# Fitting an antibody to a DUF2442 domain-containing protein

How does an antibody grip a surface that mixes greasy side chains, charges and exposed backbone? Covering the greasy parts is favorable, but every polar group stripped of water needs a new partner. That is the problem posed by this site of helices, strands and loops on a DUF2442 domain-containing protein from Sphingomonadaceae.

Target sequence: MIKLSHCKPVGDLRLSLSFSDGTTGIWDAADLLGSKDTPLTIPLRDPEAFARAFIDNGALAWPNGLELAPWTLHAEMKSAGLLKGQAA

Starting antibody Fv: VH: EVQLVESGGGLVKPGGSLRLSCAASGFDVEEVYMHWVRQTPEKRLEWVATISGRDGDTYFPDSVKGRFTISRDNAKNSLYLQMNSLRAEDTAVYYCARDAFSEFKDPFLVPEVWGQGTTVTVSS VL: DIVMTQTPLSLSVTPGQPASISCKSSQRLPPKPFIILLNWYLQKPGQSPQLLIYYASYRDSGVPDRFSGSGSGTDFTLKISRVEAEDVGVYYCMQSANLPLTFGGGTKVEIK

Backbone model:
């Protein structure tokens, strides 16, 4: 199963992500955070709140309780050509 | 564009079996929660089955548990509903649907994109 | 199982006038952190259901702002501020708080 191993804020609504298959890339959350209004996504449209992202058991998580599936992030970034490195 | 097309409906006698198919395009079925929901002749909507994304856990109401199986073929990007021991009350239009919140690790199941449906009639 | 009861069963509305549909659950739908797992669908004639409102009050993409949802606990309401001809169809509420997922019996909206 694809998991996240590392995340780092890189400004605005963007994170540098590293995956368990050895791939890495920069993920821009603007589309996801803007696609649906929810109590979990609206507060994260603030870059300060967004930058508090962390890894919880391989998932991307925020203190407000939002958790994102790492396999969905990986698939979206792969299809957009945003991943670098060797897939294991 | 996201599309779902159901097929495999038909007329079957009580006790019989049918296998419904749902061909998906515009997304990978492996990565999302998928549902089967049926609409009875009285126009009631009834949830029938859910399969989770990558781990493939399945969920059913008691009315079909043990008789129906949900599965997917990731290579064909398709969802299936195997229906056994069919009863008259299983007569319905069967819809497949993609969940709205599969990006969330533990999504709050909300069927969002629905196919056009396939009709199943169980009658003597 | 959580039973969802809709009222009225049908509604005839003059175009441009408001409409209101009630959905009551047999058990509380507890908020989870500020998310109420109650959804609304519209099925237009000859079409499959389409999602209108999720989490009790959030409009899905492309849904006009004349649709609004509200409520908590056991009592939920869908309002259409000005009914248009394209709003004709059957409206269903659905709860996602507990398995099995359950729908209301439907409310048919017609123009007259």
């Amino acid at each position: 199963m694809i998991k996240l191993s590392h995340c780092k804020p890189v400004g605005d609504l963007r994170l540098s992500l590293s995956f368990s298959d050895g791939t890495t890339g920069i993920w821009d959350a603007a589309d996801l955070l803007g696609s649906k209004d929810t109590p979990l996504t609206i507060p994260l449209r603030d870059p300060e709140a967004f930058a508090r992202a962390f890894i919880d058991n391989g998932a991307l998580a925020w203190p407000n309780g939002l958790e994102l599936a790492p396999w969905t992030l990986h698939a979206e970034m792969k299809s957009a050509g945003l991943l670098k490195g060797q897939a294991a | 564009e996201v599309q779902l097309v159901e097929s495999g409906g038909g007329l079957v006698k009580p006790g019989g079996s049918l296998r419904l198919s749902c061909a998906a395009s515009g997304f990978d079925v492996e990565e999302v929660y998928m549902h089967w929901v049926r609409q009875t002749p009285e126009k009631r909507l009834e949830w029938v089955a859910t399969i989770s994304g990558r781990d493939g856990d399945t969920y059913f109401p008691d009315s079909v548990k043990g008789r129906f199986t949900i599965s997917r073929d990731n290579a064909k990007n398709s969802l299936y509903l195997q229906m056994n021991s069919l009863r008259a009350e299983d007569t319905a239009v069967y819809y497949c649907a993609r969940d709205a919140f599969s990006e969330f690790k533990d999504p709050f199941l909300v069927p969002e994109v629905w196919g056009q449906g396939t009709t199943v009639t169980v009658s003597s | 199982d959580i039973v969802m009861t809709q009222t009225p069963l049908s509604l005839s509305v003059t175009p441009g006038q408001p409409a209101s549909i009630s959905c009551k659950s047999s058990q509380r739908l507890p908020p989870k952190p500020f998310i109420i797992l109650l959804n609304w669908y519209l099925q237009k004639p000859g079409q499959s259901p389409q999602l209108l409102i999720y989490y009790a009050s959030y409009r899905d993409s492309g849904v006009p702002d004349r649709f609004s949802g509200s409520g908590s606990g056991t009592d939920f309401t869908l309002k259409i501020s000005r009914v248009e001809a394209e709003d004709v169809g059957v409206y269903y509420c659905m709860q996602s708080a507990n398995l099995p997922l359950t729908f209301g019996g439907g409310t048919k909206v017609e123009i007259k």

All structures and binding outcomes here come from computation rather than measurement. Antibody residues are marked VH or VL and numbered sequentially along each chain. Each round compares a variant with the reference, the best design so far, beginning with the starting Fv.

## Round 1: VH A100Y

Problem: Would VH A100Y be expected to help or hurt the interaction with the target?

Solution: Hurt, by prediction. A methyl group in CDR-H3 becomes a bulky phenol, which may be hard to accommodate. Neither the starting design nor the variant can be placed reliably on the target, so this remains a guess. The reference is unchanged.

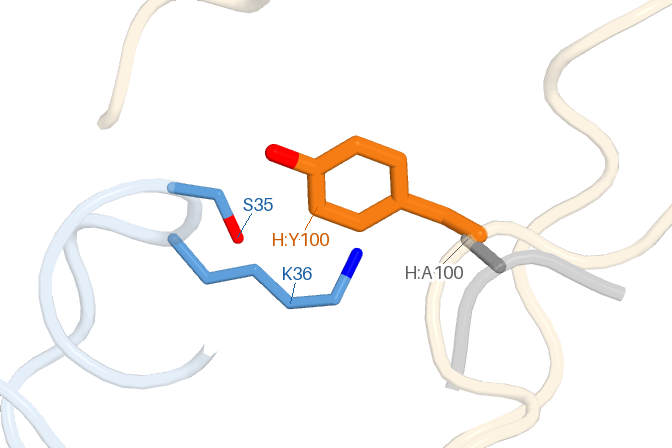
VH A100Y is shown near target Ser35 and Lys36, with the old side chain gray, the new one orange and target residues blue. Here and below, any dashes link polar atoms that lie close in one sampled model; some don't hold up in repeat predictions, and the text doesn't count them.

## Round 2: VH F104V

Problem: Is the VH F104V variant predicted to bind worse than the reference?

Solution: Yes, worse. Valine keeps this CDR-H3 position hydrophobic but offers less surface than an aromatic ring. That could matter, although there is no dependable pose to show a lost contact. VH Phe104 stays.

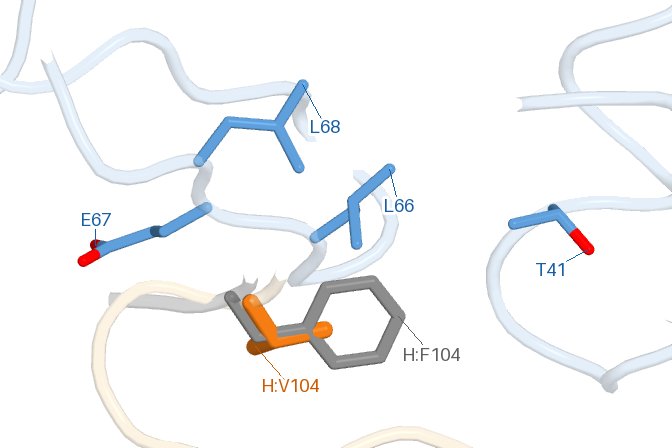
VH F104V is shown with target Thr41, Leu66, Glu67 and Leu68.

## Round 3: VH S102G

Problem: Determine whether predicted binding rises after VH S102G.

Solution: No, it falls, and the replacement is dropped. Glycine removes a hydroxyl and frees the backbone, perhaps making CDR-H3 costlier to hold in one shape. The binding geometry is uncertain both before and after.

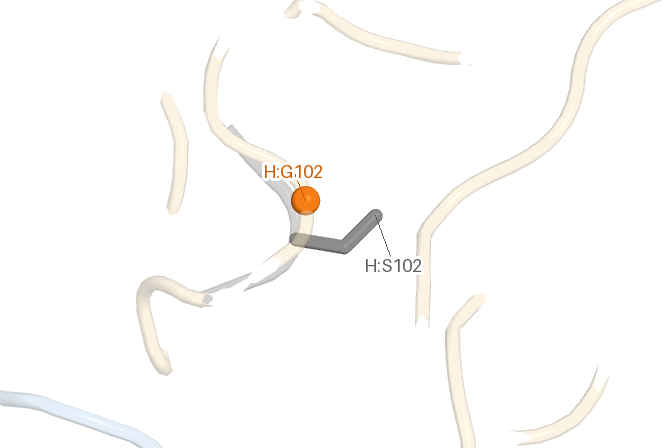
VH S102G is shown, with no target residue near enough to draw.

## Round 4: VH E31Y/S102P/K105V

Problem: May I ask whether VH E31Y/S102P/K105V is bad news for modelled binding?

Solution: Yes, it is bad news. CDR-H1 trades an acid for an aromatic ring, while CDR-H3 gains a rigid proline and swaps a long, positive lysine for valine. With the replacements made together and no trustworthy pose, none can be blamed individually. The set is discarded.

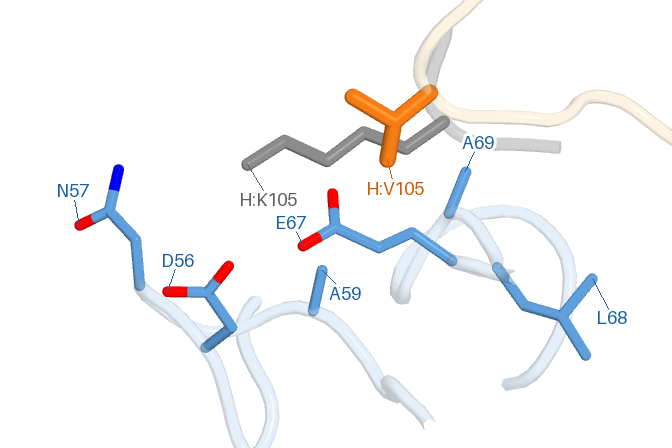
VH K105V is shown with target residues including Ala59, Glu67, Leu68 and Ala69.

## Round 5: VH E103D/K105E and VL F34L

Problem: Categorise VH E103D/K105E with VL F34L by predicted effect: affinity-enhancing, affinity-reducing or affinity-neutral.

Solution: Affinity-reducing, as computed. In CDR-H3 an acid shortens and a positive charge turns negative, and in CDR-L1 a ring gives way to leucine. No reliable contacts explain the loss, and the reference stands.

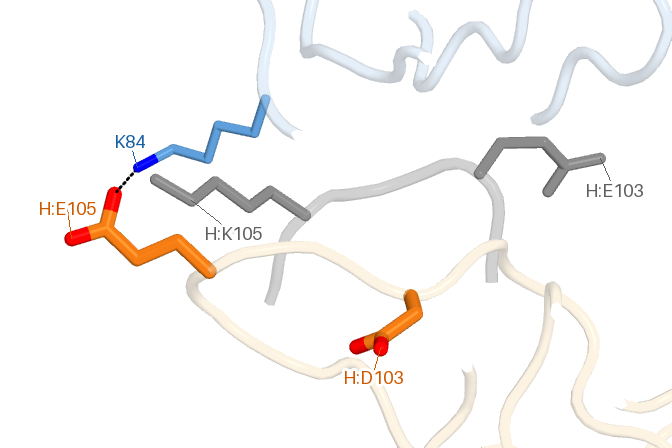
VH E103D/K105E is shown with target Lys84, the old binder laid onto the new pose.

## Round 6: VH F101Q

Problem: Does VH F101Q undermine whatever predicted binding the reference has?

Solution: Yes, it undermines it. A polar amide replaces a hydrophobic ring in CDR-H3, possibly removing surface that is useful to bury, but the placement on the target is unresolved. VH Phe101 is retained.

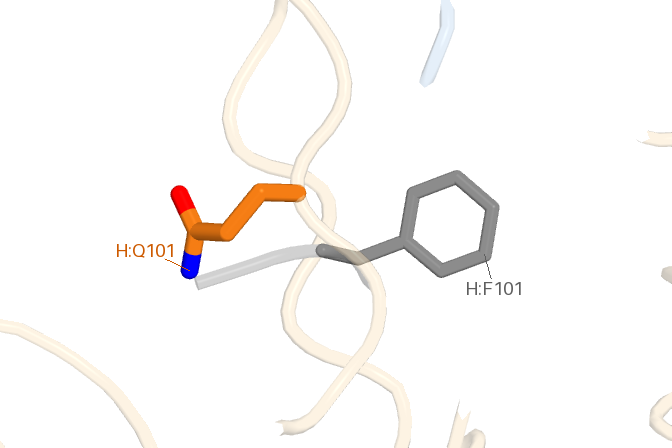
VH F101Q is shown with the old binder laid onto the new pose and no target residue within drawing range.

## Round 7: VH S102T

Problem: Would VH S102T help or hurt the modelled interaction?

Solution: Neither, really. Threonine keeps the hydroxyl and adds a methyl group, a modest change to CDR-H3 that fits the similar prediction. Neither version settles convincingly on the target, and the starting design remains the reference.

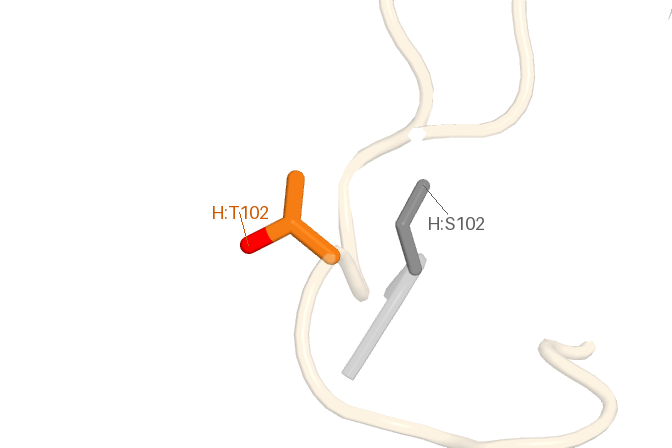
VH S102T is shown, with no target residue close enough to appear.

## Round 8: VH S102P/E103L/D106Q

Problem: Is the VH S102P/E103L/D106Q variant expected to bind worse than the reference?

Solution: No, it is predicted to be far better, and it becomes the reference. CDR-H3 now has a well-defined position on the target. VH Leu103 nestles among target Leu32, Thr72, Leu73 and Glu76, and its backbone hydrogen-bonds to that of target Ala69. Leucine plausibly suits this partly greasy patch better than glutamate, which would also face another acid.

VH Gln106 lies against target Glu67 and hydrogen-bonds to the backbone of target Gly65 and Glu67. Its amide reaches farther than aspartate and can donate hydrogen bonds as well as accept them. VH Pro102 only grazes target Thr72 but may stiffen the loop. The gain belongs to the set as a whole.

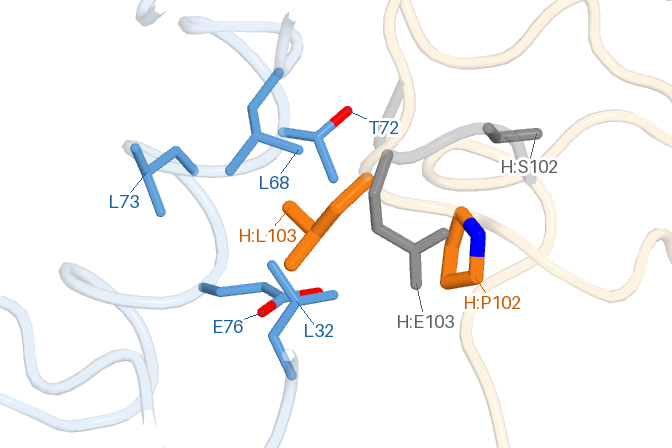
VH S102P/E103L is shown with target Leu32, Leu68, Thr72, Leu73 and Glu76.

## Round 9: VH D55I and VL F34N/Y58H

Problem: Determine whether computed binding rises after VH D55I with VL F34N/Y58H.

Solution: No, it falls sharply. In the reference, VH Asp55 in CDR-H2 touches target Met1, VL Phe34 rests on target Pro39, and VL Tyr58 in CDR-L2 covers target Asp37, Thr38 and Pro39. The variant loses its defined pose and is rejected. Smaller, more polar VL side chains may cover that target loop poorly, though the VH replacement could also contribute.

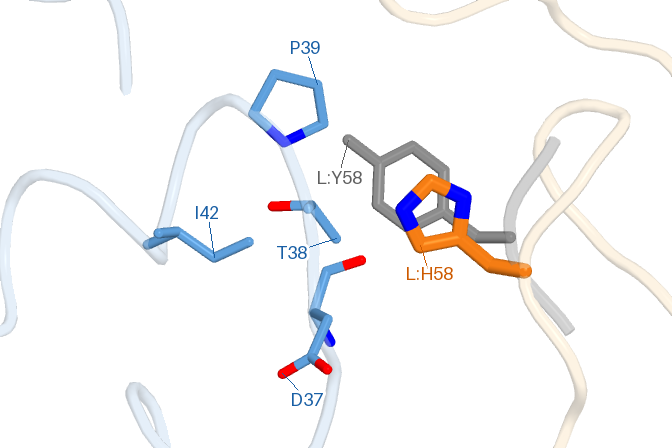
VL Y58H is shown with target Asp37, Thr38, Pro39 and Ile42.

## Round 10: VH R54K/F108Y and VL S61T

Problem: Is VH R54K/F108Y with VL S61T bad news for predicted binding?

Solution: No, neither good nor bad. Lysine at VH 54 in CDR-H2 leans on target Trp71 as arginine does, and tyrosine at VH 108 in CDR-H3 keeps the ring contact with target Leu40. Either residue at VL 61 in CDR-L2 merely brushes target Lys36. Similar chemistry appears to preserve similar contacts, and the reference is kept.

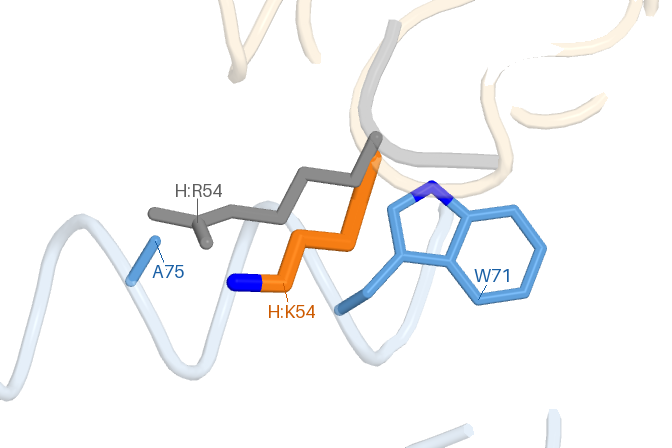
VH R54K is shown with target Trp71 and Ala75.

## Round 11: VH E31Y

Problem: Categorise VH E31Y as modelled: affinity-enhancing, affinity-reducing or affinity-neutral.

Solution: Affinity-enhancing in the model, so it is carried forward. Glutamate at this CDR-H1 position contacts only target Ala75. Tyrosine spreads across target Trp71, Thr72 and Ala75 and adds a backbone hydrogen bond to that threonine. The broad ring probably helps by covering more of the helix. The same replacement belongs to the losing set of round 4, so a group's result need not apply to each member.

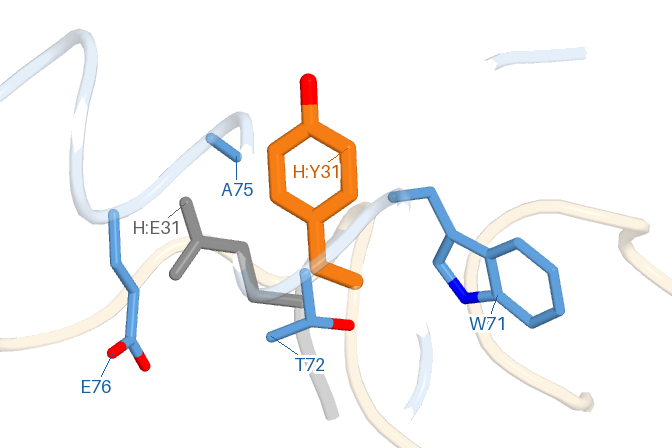
VH E31Y is shown with target Trp71, Thr72, Ala75 and Glu76.

## Round 12: VH F101T/L103D and VL F34L

Problem: Does VH F101T/L103D with VL F34L undermine what the reference is predicted to do well?

Solution: Yes, severely. In the reference, VH Phe101 lies against target Lys36 and Thr38, VH Leu103 sits by target Leu32 and Leu73, and VL Phe34 meets target Pro39. The variant can no longer be placed reliably and is set aside. Aspartate among leucines and beside target Glu76 is a likely liability, but the lost rings may matter too.

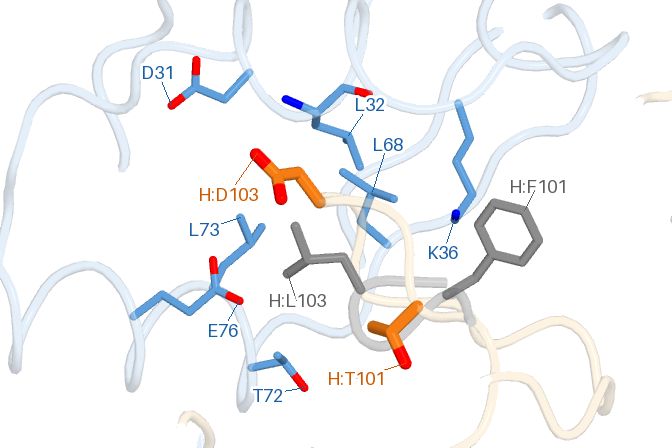
VH F101T/L103D, laid onto the earlier design's pose, is shown with target residues including Leu32, Lys36, Leu73 and Glu76.

## Round 13: VH Q106Y

Problem: Would VH Q106Y help or hurt the computed interaction?

Solution: Hurt, and badly. Tyrosine still touches target Glu67, but the hydrogen bonds to the backbone of target Gly65 and Glu67 disappear. This suggests that the position depends on a well-placed amide, for which bulk is no substitute. VH Gln106 stays.

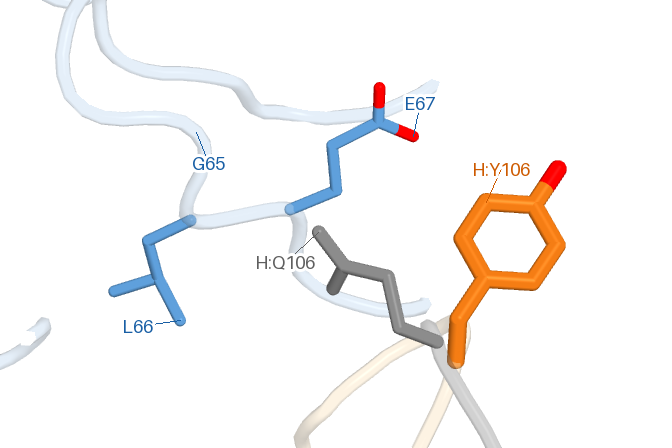
VH Q106Y is shown with target Gly65, Leu66 and Glu67.

## Round 14: VH E112Q

Problem: Is the VH E112Q variant worse than the reference in predicted binding?

Solution: No, they are comparable. VH Glu112 in CDR-H3 forms a salt bridge with target Lys36, whereas neutral glutamine makes only glancing contact. The attraction may do little more than repay the cost of taking both charges from water. The reference does not change.

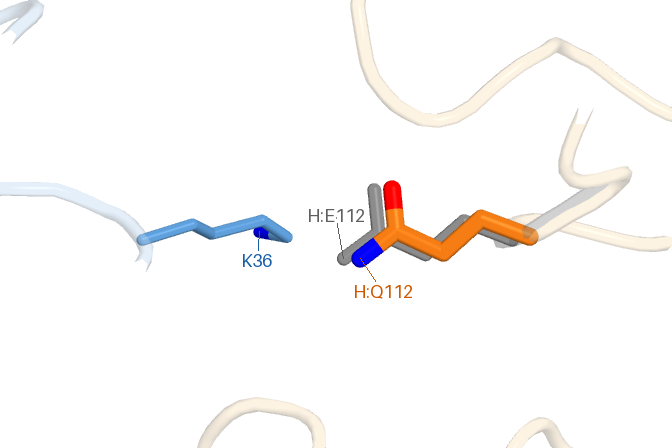
VH E112Q is shown with target Lys36.

## Round 15: VL Y58N

Problem: Determine whether modelled binding rises after VL Y58N.

Solution: No, it falls. Asparagine gains a hydrogen bond to the backbone of target Asp37 but gives up the ring's packing across target Asp37, Thr38 and Pro39. Broad coverage of this loop seems worth more than the new bond, and tyrosine remains.

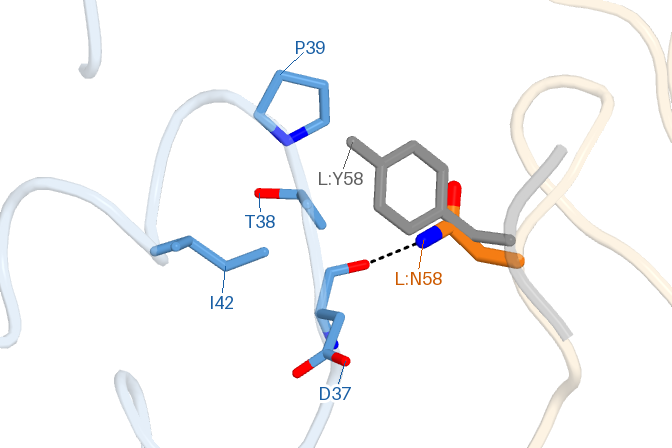
VL Y58N is shown with target Asp37, Thr38, Pro39 and Ile42.

## Round 16: VH L103V

Problem: May I ask whether VH L103V is bad news for expected binding?

Solution: Yes, the prediction is very bad news. Valine keeps the backbone hydrogen bond with target Ala69 and the contacts with target Leu32, Thr72 and Leu73, while exchanging target Glu76 for Leu68. Such similar contacts do not explain so large a loss. Perhaps the shorter side chain, branched close to the backbone, fills the space less snugly. Leucine is kept.

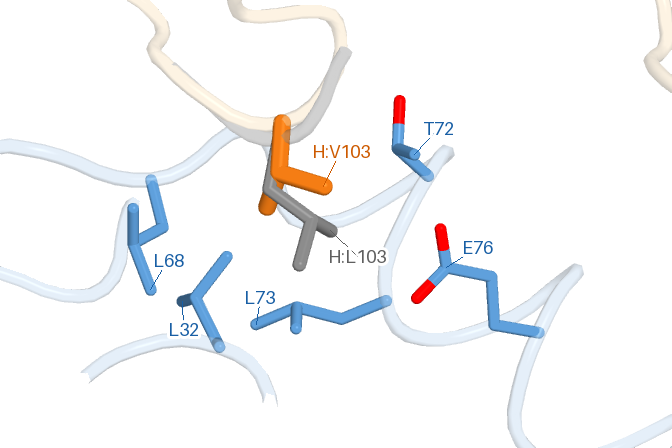
VH L103V is shown with target Leu32, Leu68, Thr72, Leu73 and Glu76.

## Round 17: VL Y58R

Problem: Categorise the predicted effect of VL Y58R: affinity-enhancing, affinity-reducing or affinity-neutral.

Solution: Strongly affinity-reducing, by prediction. Arginine might seem a natural partner for target Asp37, yet the variant has no dependable pose and is dropped. As with asparagine, the likely cost is the loss of a flat ring over target Asp37, Thr38 and Pro39.

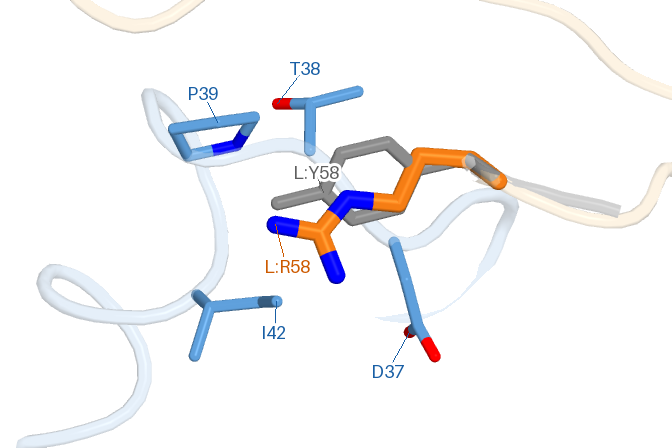
VL Y58R is shown with target Asp37, Thr38, Pro39 and Ile42.

## Round 18: VL P33L

Problem: Does VL P33L undermine the reference's predicted hold on the target?

Solution: No, it builds on it and is adopted. Proline at this CDR-L1 position makes no lasting contact, whereas leucine reaches target Leu40 and Gly65. It probably extends the buried hydrophobic surface, and removing proline may also let the loop adjust.

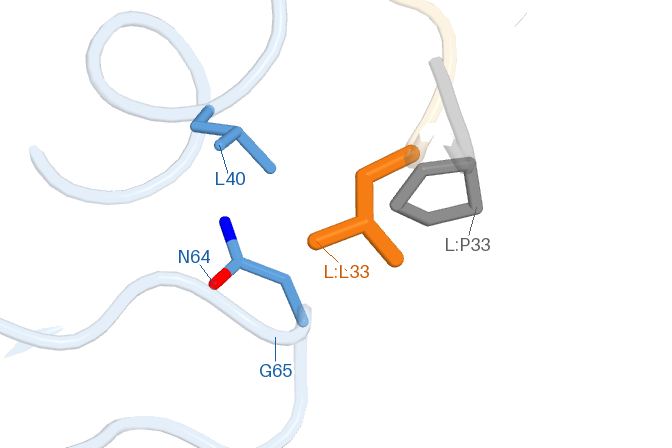
VL P33L is shown with target Leu40, Asn64 and Gly65.

## What this target wants from a binder

The best design overall is the round 18 variant, carrying VH E31Y/S102P/E103L/D106Q and VL P33L. It is predicted to bind far better than the start, with a confidently modelled interface.

Final sequence: VH: EVQLVESGGGLVKPGGSLRLSCAASGFDVEYVYMHWVRQTPEKRLEWVATISGRDGDTYFPDSVKGRFTISRDNAKNSLYLQMNSLRAEDTAVYYCARDAFPLFKQPFLVPEVWGQGTTVTVSS VL: DIVMTQTPLSLSVTPGQPASISCKSSQRLPPKLFIILLNWYLQKPGQSPQLLIYYASYRDSGVPDRFSGSGSGTDFTLKISRVEAEDVGVYYCMQSANLPLTFGGGTKVEIK

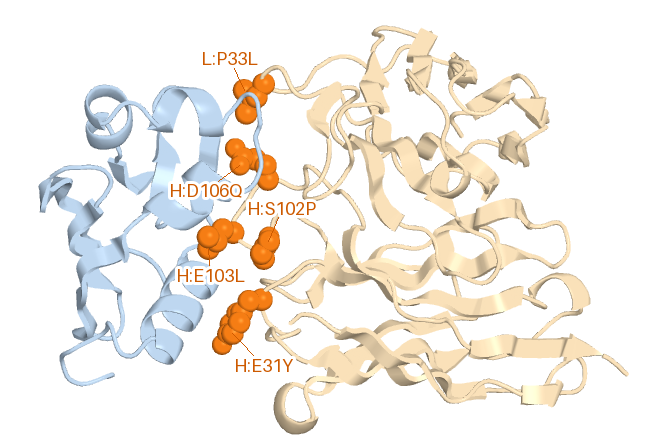
The whole final complex is shown with the target pale blue, the binder pale orange and side chains that differ from the start as orange spheres.

The predictions favor a CDR-H3 that combines hydrophobic fit with hydrogen bonds to the target's backbone. That means leucine at VH 103 against the target's helices and glutamine at VH 106 along its strand. Phenylalanine is preferred at VH 101, over target Lys36 and Thr38, and at VH 104, against target Thr41, Leu66 and Leu68. VH Lys105 pairs backbone to backbone with target Glu67, though it is never varied alone.

Around this core, they favor broad packing: tyrosine at VH 31 by target Trp71, tyrosine at VL 58 over target Asp37 to Pro39, and leucine at VL 33 by target Leu40. The salt bridge from VH Glu112 appears dispensable, and conservative replacements at VH 54, VH 108 and VL 61 are tolerated together.

They argue against shortening VH Leu103 or, probably, making it acidic, against trading the amide of VH Gln106 for a bulky ring, and against giving up the aromatic side chains of VH Phe101, VH Phe104 and VL Tyr58.